# Antibody mutations against a YCII-related domain-containing protein

Target sequence: MSKFIVMYHARAPYMQMMQEMGATQEDMQAQMQAWMEWAGRCGDVLPEMGGPMVGNLKLTNAGSSASDRNVVGYSILEAENMAGAQAILEDHPHFKLDPSCEIEVHEVMNMPGQG

Starting antibody Fv, with each chain numbered sequentially: VH: QVQLQESGPGLVAPSQSLSITCTVSGFSLTNYFVNWVRQPPGKGLEWLGMIAFDIFRFYNSALKSRLSISKDNSKSQVFLKMNSLHTDDTARYYCARGDKIKIDYWGQGTTVTVSS VL: DIVLTQSPASLSASVGETVTITCRASGNIDKFLAWYQQKQGKSPQLLVYYGSKLGDGVPSRFSGSGSGTQYSLKINSLQPDDFGSYYCQHESALSTFGGGTKLEIK

Co-folded model of the target and the binder:
């Protein structure tokens, strides 16, 4: 099994997008429920569901600036391979929120002796 | 050891506001959800609301106009406020940890009596 | 909003008996149902989550089952410490509890 870093991309943080859409408390509860159901179906292969993120900072040798990567959330998955990770993310509720919503997945290489 | 402890006013007059503090230890509030639940004397459990990810707050539909949940991660504290109290709000009030939507640990609760 | 209907409201049983408590949801909840035990004067404690998974340290004589709208908690071989109240809960961002079942010693 390998770990996969899942980065959720969108044009704006989740609360801002939902506010702009005029989302009611019921709409926000439905979105949260969809995430929780996805997490429940994953079980142990989702060691970290993660959470919403803000404050994107880019640091270089020359200094700091705002990041343009538009990462608004994360999760950590375990799967046999990338195809397995992709299958876990099929029909993920993130895709249904806004046309800008995308998921980027990175495989963490296993180190010798890692349990 | 995971612990949650509620601290409230005990006795409150009708029409006033209730404020209860939940102090937690043994886990980080940034990693877990917190639920509020109450139990009137001799009656069942009633879910009041939940705070998730510092910014998402969800409330019992019948009570939402009177409820507010907030937290301070640096103090390891979660706050429940309820306005416009009635005698029917007399209950034991609990805070409870959510590992996401699974409630796994409960505080001991604090009794609030609403009486003239 | 989901409404949970628990039955029976109260139940008398002897040590060693097996009992079953039911919880019916007003709509499909896809196994997102938990069971809690509350002993007299104590806080609730998690027994079962996601319909059938046992909480940490919960004896295997407790079991949950069900799907869709119909769920059950079974307690095999009742022990003296099992008497108290039992609640089902919809595991949700908008959550609800059932009305409870009081289990008394016969």
């Amino acid at each position: 099994m390998s770990k996969f870093i899942v980065m959720y991309h969108a044009r704006a943080p989740y609360m801002q997008m939902m506010q702009e859409m005029g989302a009611t408390q019921e709409d926000m509860q439905a979105q949260m429920q969809a995430w929780m159901e996805w997490a429940g179906r994953c079980g142990d292969v989702l060691p970290e569901m993660g959470g919403p993120m803000v404050g994107n900072l880019k640091l270089t040798n020359a200094g700091s600036s705002a990041s343009d990567r538009n990462v608004v959330g994360y999760s950590i998955l375990e799967a046999e391979n990338m195809a397995g990770a992709q299958a876990i993310l099929e029909d993920h509720p993130h895709f249904k929120l806004d046309p800008s919503c995308e998921i980027e997945v990175h495989e963490v290489m296993n180190m010798p002796g890692q349990g | 050891q995971v612990q949650l402890q509620e601290s409230g006013p005990g006795l409150v007059a009708p029409s006033q506001s209730l404020s209860i503090t939940c102090t937690v230890s043994g886990f980080s509030l940034t990693n877990y959800f917190v639920n509020w639940v109450r139990q009137p004397p001799g009656k069942g459990l009633e879910w009041l609301g939940m705070i998730a990810f510092d910014i998402f707050r969800f409330y019992n539909s019948a009570l939402k106009s009177r409820l507010s949940i907030s937290k301070d991660n640096s103090k390891s504290q979660v706050f429940l406020k309820m306005n416009s109290l009635h005698t029917d709000d007399t209950a034991r009030y609990y805070c409870a940890r959510g590992d996401k939507i699974k409630i796994d640990y409960w505080g001991q609760g604090t009794t609030v009596t609403v009486s003239s | 909003d989901i409404v949970l209907t628990q039955s029976p409201a109260s139940l008398s049983a002897s040590v060693g008996e097996t009992v079953t408590i039911t919880c019916r949801a007003s709509g499909n909840i896809d196994k997102f149902l938990a069971w809690y035990q509350q002993k007299q004067g104590k806080s609730p404690q998690l027994l079962v989550y996601y319909g059938s998974k046992l909480g940490d340290g919960v004896p295997s004589r407790f079991s949950g089952s069900g799907s869709g709208t119909q769920y059950s908690l079974k307690i095999n071989s009742l022990q003296p410490d099992d008497f108290g109240s039992y609640y089902c809960q919809h595991e949700s961002a908008l959550s609800t509890f059932g009305g409870g079942t009081k289990l008394e010693i016969k």

All structures and changes in binding described here are computed predictions, unconfirmed by measurement.

## Light-chain loops and the heavy-chain center

What happens on changing light-chain phenylalanine 32 to leucine and serine 92 to arginine? Phe32 lies against target Glu37 and Gly40, and Ser92 hydrogen-bonds to target Gln33.

Prediction: The candidate ranks worse, so the start remains the parent sequence. Leu32 keeps only Glu37, and Arg92 meets Gln33 without the hydrogen bond. Either loss could matter.

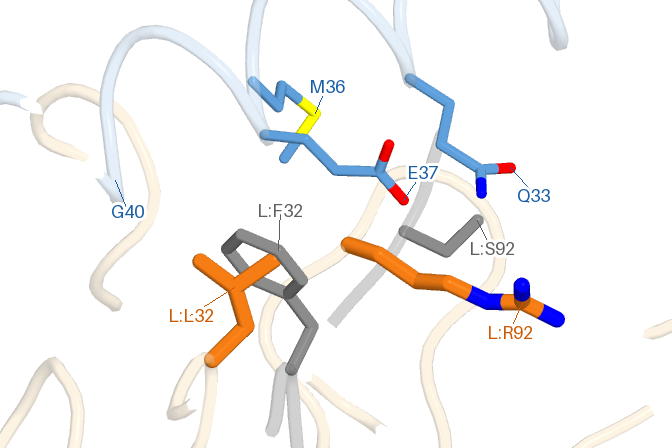
Light-chain phenylalanine 32 to leucine and serine 92 to arginine, with old side chains gray, new ones orange, and target Gln33, Met36, Glu37 and Gly40 blue. Only one of the repeated predictions is pictured each time, with dashes for its possible hydrogen bonds; the discussion ignores those that don't recur across predictions.

How does a candidate fare with heavy-chain phenylalanine 53 to glutamate and tyrosine 59 to threonine, plus light-chain phenylalanine 32 to arginine and leucine 94 to serine? Phe53 covers target Met32 and Met49 through Pro52, while Tyr59 grazes Gln25, Phe32 meets Glu37 and Gly40, and Leu94 rests on Gln29.

Prediction: It ranks worse. Arg32 hydrogen-bonds to the target's Met36 backbone, but Glu53 retains only Pro52, and Thr59 and Ser94 contribute little. A charge probably suits the nonpolar patch poorly.

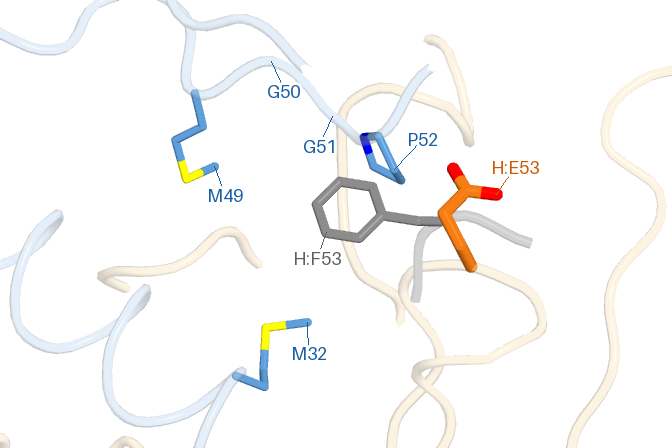
Heavy-chain phenylalanine 53 to glutamate beside target Met32, Met49, Gly50, Gly51 and Pro52.

What about heavy-chain phenylalanine 53 to tryptophan and lysine 100 to leucine? Phe53 covers that same patch, and Lys100 touches only target Ala39.

Prediction: This candidate ranks better and becomes the parent sequence. Trp53 keeps the patch and hydrogen-bonds to the target's Gly50 backbone, while Leu100 nestles among target Trp35, Met36, Ala39 and Met49. Fuller burial of nonpolar surface is the likely reason, though the two contributions cannot be separated.

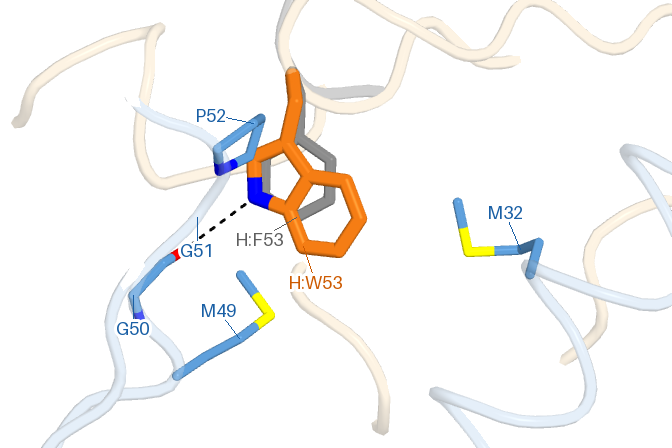
Heavy-chain phenylalanine 53 to tryptophan beside target Met32, Met49, Gly50, Gly51 and Pro52.

## Around the target's methionines

What follows from heavy-chain tyrosine 32 to methionine and light-chain serine 92 to phenylalanine? Tyr32 has no steady target contact, and Ser92 now just brushes target Gln33 and Met36.

Prediction: The ranking is far worse. Met at heavy-chain 32 stays out of contact, while Phe92 reaches target Met32, Trp35, Met36 and Met49. The antibody shifts and heavy-chain Phe33 loses its methionine contacts, suggesting that the new ring displaces useful packing.

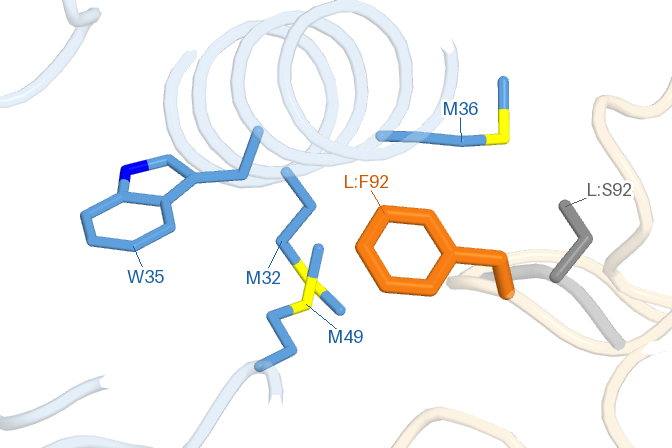
Light-chain serine 92 to phenylalanine near target Met32, Trp35, Met36 and Met49, with the old binder laid onto the new pose.

What is the effect of heavy-chain phenylalanine 58 to tyrosine, leucine 100 to isoleucine and isoleucine 101 to leucine, with light-chain phenylalanine 32 to serine? Phe58 spans target Gln25, Met28, Gln29 and Met32. Leu100 fills its nonpolar site, Ile101 touches target Ala39, and Phe32 now meets target Met36 and Glu37.

Prediction: The candidate ranks worse. Leu101 keeps Ala39, but Tyr58 loses Gln25, Ile100 loses Trp35, and Ser32 hardly reaches the target. Several small packing losses may add up.

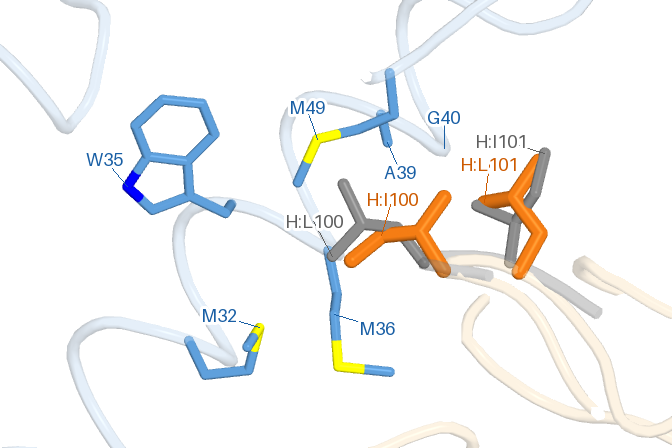
Heavy-chain leucine 100 to isoleucine and isoleucine 101 to leucine near target Trp35, Met36, Ala39 and Met49.

How do heavy-chain phenylalanine 33 to aspartate, aspartate 54 to glutamate and phenylalanine 58 to tyrosine combine with light-chain leucine 94 to phenylalanine? Phe33 sits on target Met32 and Met49, Asp54 grazes Met15, and Phe58 and Leu94 share Gln29.

Prediction: They rank far worse, with no reliable binding arrangement. Placing an acid against two methionines is one plausible cause.

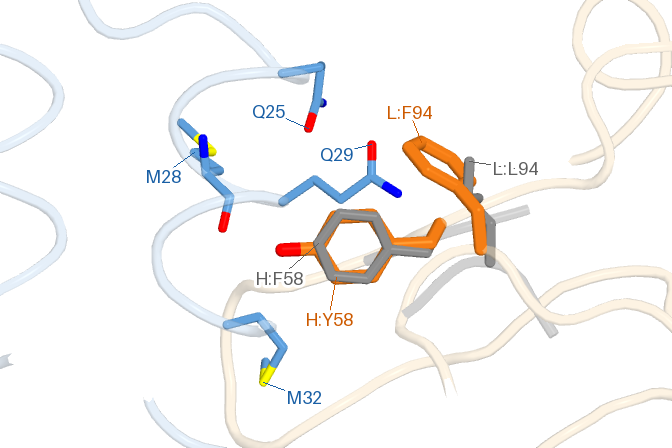
Heavy-chain phenylalanine 58 to tyrosine and light-chain leucine 94 to phenylalanine near target Gln25, Met28, Gln29 and Met32.

What if heavy-chain phenylalanine 33 and leucine 100 both change to tyrosine? Both touch target Met49, with Phe33 also on Met32 and Leu100 on Trp35, Met36 and Ala39.

Prediction: The result ranks far worse. Tyr33 loses Met49, Tyr100 loses Trp35 and Met36, and heavy-chain Trp53 also leaves Met49. The added bulk and hydroxyl groups probably fit this nonpolar region badly.

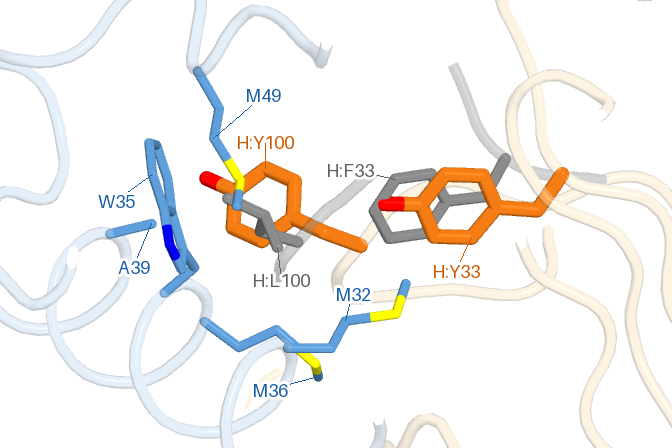
Heavy-chain leucine 100 and phenylalanine 33 to tyrosine near target Met32, Trp35, Met36, Ala39 and Met49.

Where do heavy-chain isoleucine 55 to arginine and light-chain leucine 94 to lysine lead? Ile55 contacts target Tyr14, Met15 and Pro52, and Leu94 contacts target Gln29.

Prediction: They lead to a far worse ranking. Lys94 keeps Gln29, and Arg55 hydrogen-bonds to target Gln19 but gives up Tyr14 and Pro52. Heavy-chain Phe33 and Trp53 also lose target Met49, so the new bond apparently cannot repay the lost packing.

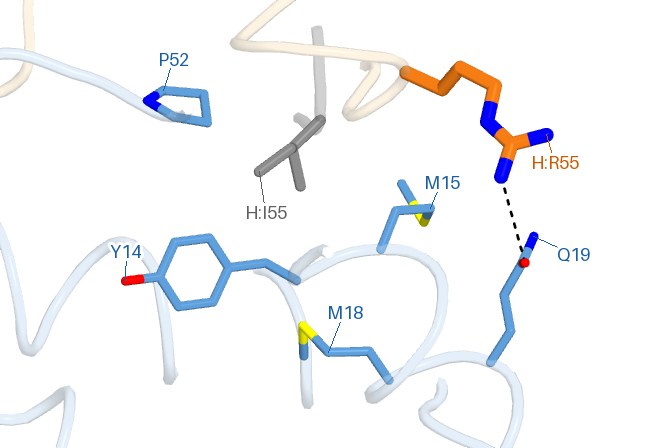
Heavy-chain isoleucine 55 to arginine near target Tyr14, Met15, Gln19 and Pro52.

What comes of heavy-chain tyrosine 32 to asparagine, phenylalanine 33 to glutamate and leucine 100 to asparagine, plus light-chain leucine 94 to phenylalanine? Tyr32 makes no lasting contact, Phe33 and Leu100 flank target Met49, and Leu94 meets target Gln29.

Prediction: This combination ranks far worse and cannot be placed confidently on the target. Making two central nonpolar residues polar is the likeliest explanation.

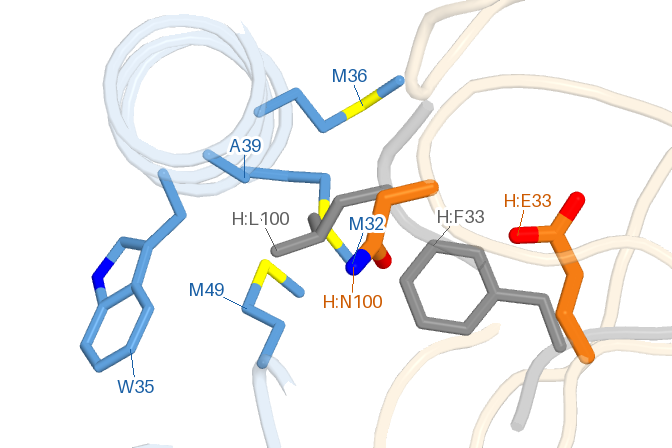
Heavy-chain leucine 100 to asparagine and phenylalanine 33 to glutamate near target Met32, Trp35, Met36, Ala39 and Met49.

## The rim and neighboring positions

How does the antibody respond to heavy-chain alanine 52 to tyrosine and light-chain phenylalanine 32 to tyrosine? Ala52 skims target Met32, and Phe32 lies on target Met36 and Glu37.

Prediction: It ranks far worse, and its placement is uncertain. A large ring at heavy-chain 52 may lack room, though no contacts are available to confirm this.

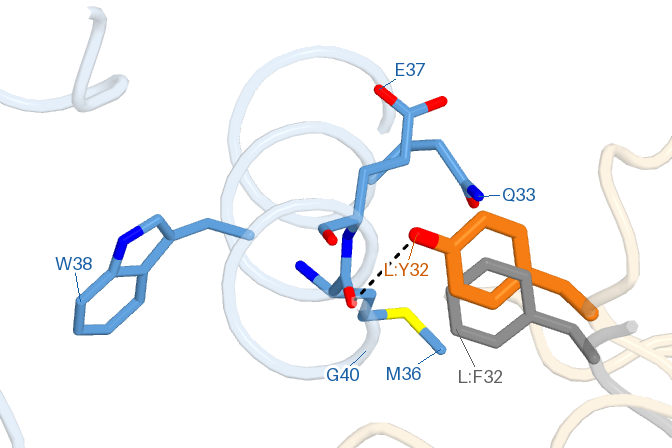
Light-chain phenylalanine 32 to tyrosine near target Gln33, Met36, Glu37 and Gly40.

What results from heavy-chain tyrosine 32 to methionine, isoleucine 55 to leucine and phenylalanine 58 to lysine, with light-chain tyrosine 50 to phenylalanine? Tyr32 is out of contact, Ile55 meets target Tyr14, Met15 and Pro52, Phe58 lines the target's Met28–Met32 helix, and Tyr50 touches target Gly40.

Prediction: The candidate ranks far worse, without a dependable pose. Replacing the Phe58 ring with a charge is a reasonable suspect among the four mutations.

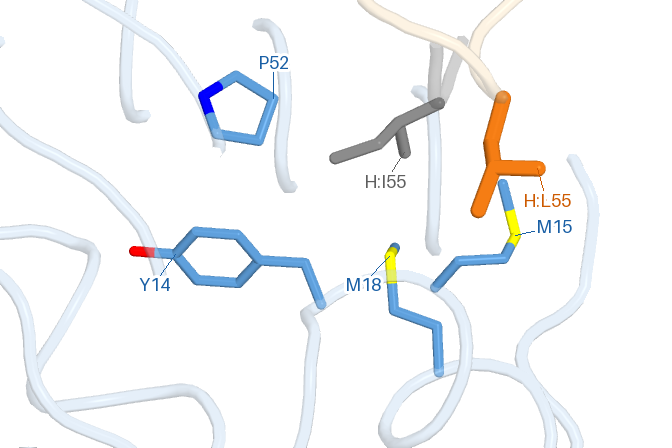
Heavy-chain isoleucine 55 to leucine near target Tyr14, Met15, Met18 and Pro52, laid onto the parent's pose.

What about heavy-chain phenylalanine 33 to tyrosine with light-chain tyrosine 50 to lysine? Phe33 bridges target Met32 and Met49, and Tyr50 rests against target Gly40.

Prediction: The pair ranks far worse and yields no trustworthy complex. Both candidates containing Tyr33 fare badly, hinting that its hydroxyl is unwelcome, although neither tests it alone.

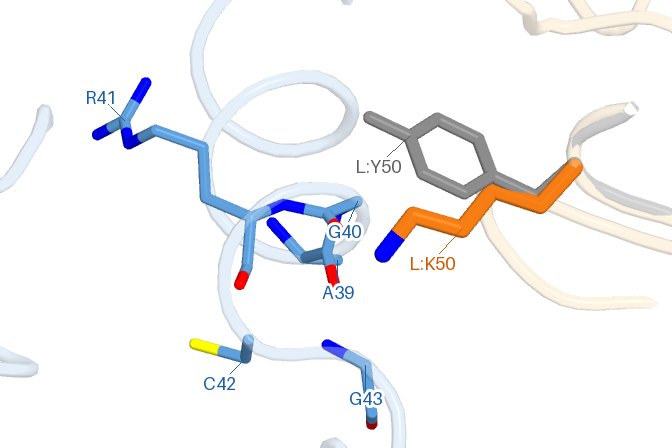
Light-chain tyrosine 50 to lysine near target Ala39, Gly40 and Arg41, laid onto the parent's pose.

What happens with light-chain phenylalanine 32 to leucine and serine 92 to alanine? Phe32 contacts target Met36 and Glu37, while Ser92 only grazes target Gln33 and Met36.

Prediction: The candidate ranks better and is the new parent sequence. Leu32 keeps Glu37, and Ala92 remains a light contact. Light-chain Tyr50 gains target Arg41 and Ala93 gains Gln29, but heavy-chain Trp53 loses its hydrogen bond, so contacts do not clearly explain the gain. Leu32 ranked worse alongside Arg92, on a different parent, suggesting that position 92 prefers a small residue.

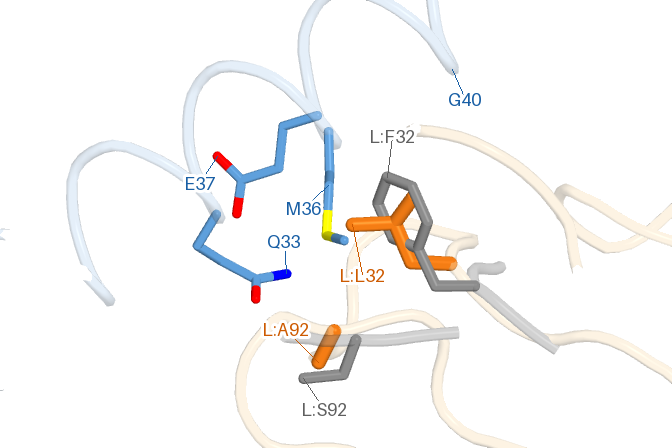
Light-chain phenylalanine 32 to leucine and serine 92 to alanine near target Gln33, Met36, Glu37 and Gly40.

How do heavy-chain alanine 52 to isoleucine and leucine 100 to arginine fare with light-chain tyrosine 50 to methionine and glutamate 91 to arginine? Ala52 skims target Met32, Leu100 occupies its nonpolar site, Tyr50 meets target Gly40 and Arg41, and Glu91 brushes target Gln33 and Met36.

Prediction: They rank far worse, leaving the binding arrangement unresolved. Burying a charge at heavy-chain 100 is probably costly, and position 52 may again be crowded.

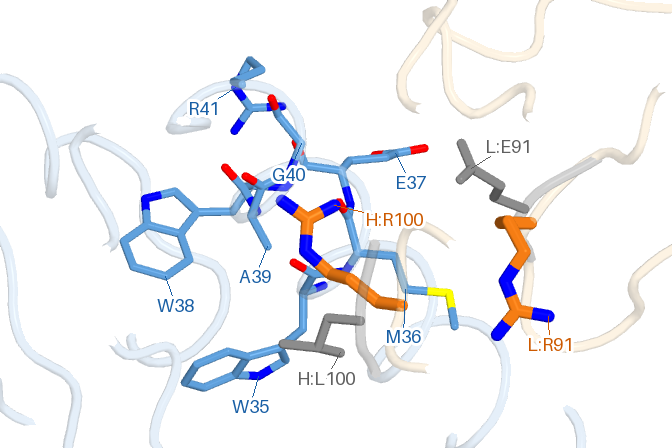
Heavy-chain leucine 100 and light-chain glutamate 91 to arginine near target Trp35, Met36, Glu37 and Ala39, laid onto the parent's pose.

What follows from heavy-chain asparagine 31 to arginine and phenylalanine 56 to glutamine, plus light-chain aspartate 30 to lysine and glutamate 91 to isoleucine? Asn31 has no steady contact, and Phe56 touches target Met18, Met28 and Met32. Asp30 sits near the like-charged target Glu37, and Glu91 brushes target Gln33 and Met36.

Prediction: This candidate ranks better and is carried forward. Arg31 forms a salt bridge with target Glu48 and a hydrogen bond to target Tyr74, and Lys30 pairs with Glu37. Gln56 keeps only Met28, and Ile91 remains marginal. Complementary charges plausibly outweigh the lost packing, though no mutation is isolated.

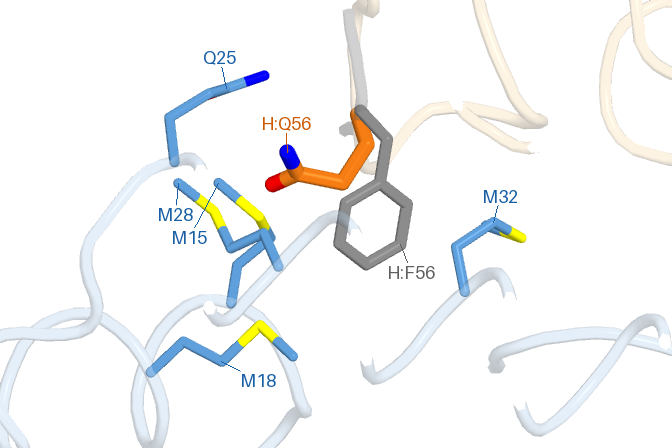
Heavy-chain phenylalanine 56 to glutamine near target Met15, Met18, Met28 and Met32.

## The whole interface

The best design overall is this last candidate: VH: QVQLQESGPGLVAPSQSLSITCTVSGFSLTRYFVNWVRQPPGKGLEWLGMIAWDIQRFYNSALKSRLSISKDNSKSQVFLKMNSLHTDDTARYYCARGDLIKIDYWGQGTTVTVSS VL: DIVLTQSPASLSASVGETVTITCRASGNIKKLLAWYQQKQGKSPQLLVYYGSKLGDGVPSRFSGSGSGTQYSLKINSLQPDDFGSYYCQHIAALSTFGGGTKLEIK

It ranks far better than the start, with a confidently predicted interface. It carries heavy-chain Arg31, Trp53, Gln56 and Leu100, and light-chain Lys30, Leu32, Ile91 and Ala92.

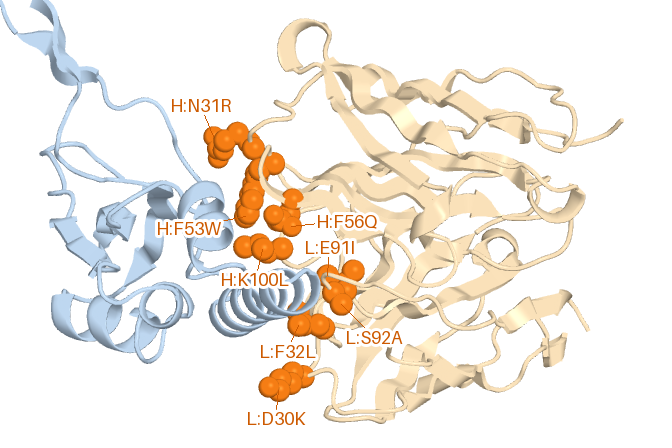
The final complex, with the target pale blue, the binder pale orange, and side chains that differ from the start as orange spheres.

The predictions favor a closely fitted nonpolar center. On the heavy chain, that means phenylalanine at 33 and 58 against target Met32, tryptophan at 53 over Gly51 and Pro52, isoleucine at 55 by Met15, and leucine at 100 among Trp35, Met36, Ala39 and Met49. At the rim, they favor positive residues at heavy-chain 31 and light-chain 30, facing target Glu48 and Glu37.

They disfavor charged or polar residues in the center, including tyrosine at heavy-chain 33, and bulky ones at heavy-chain 52 or light-chain 92. Because the mutations come in groups, each single-position preference remains an inference.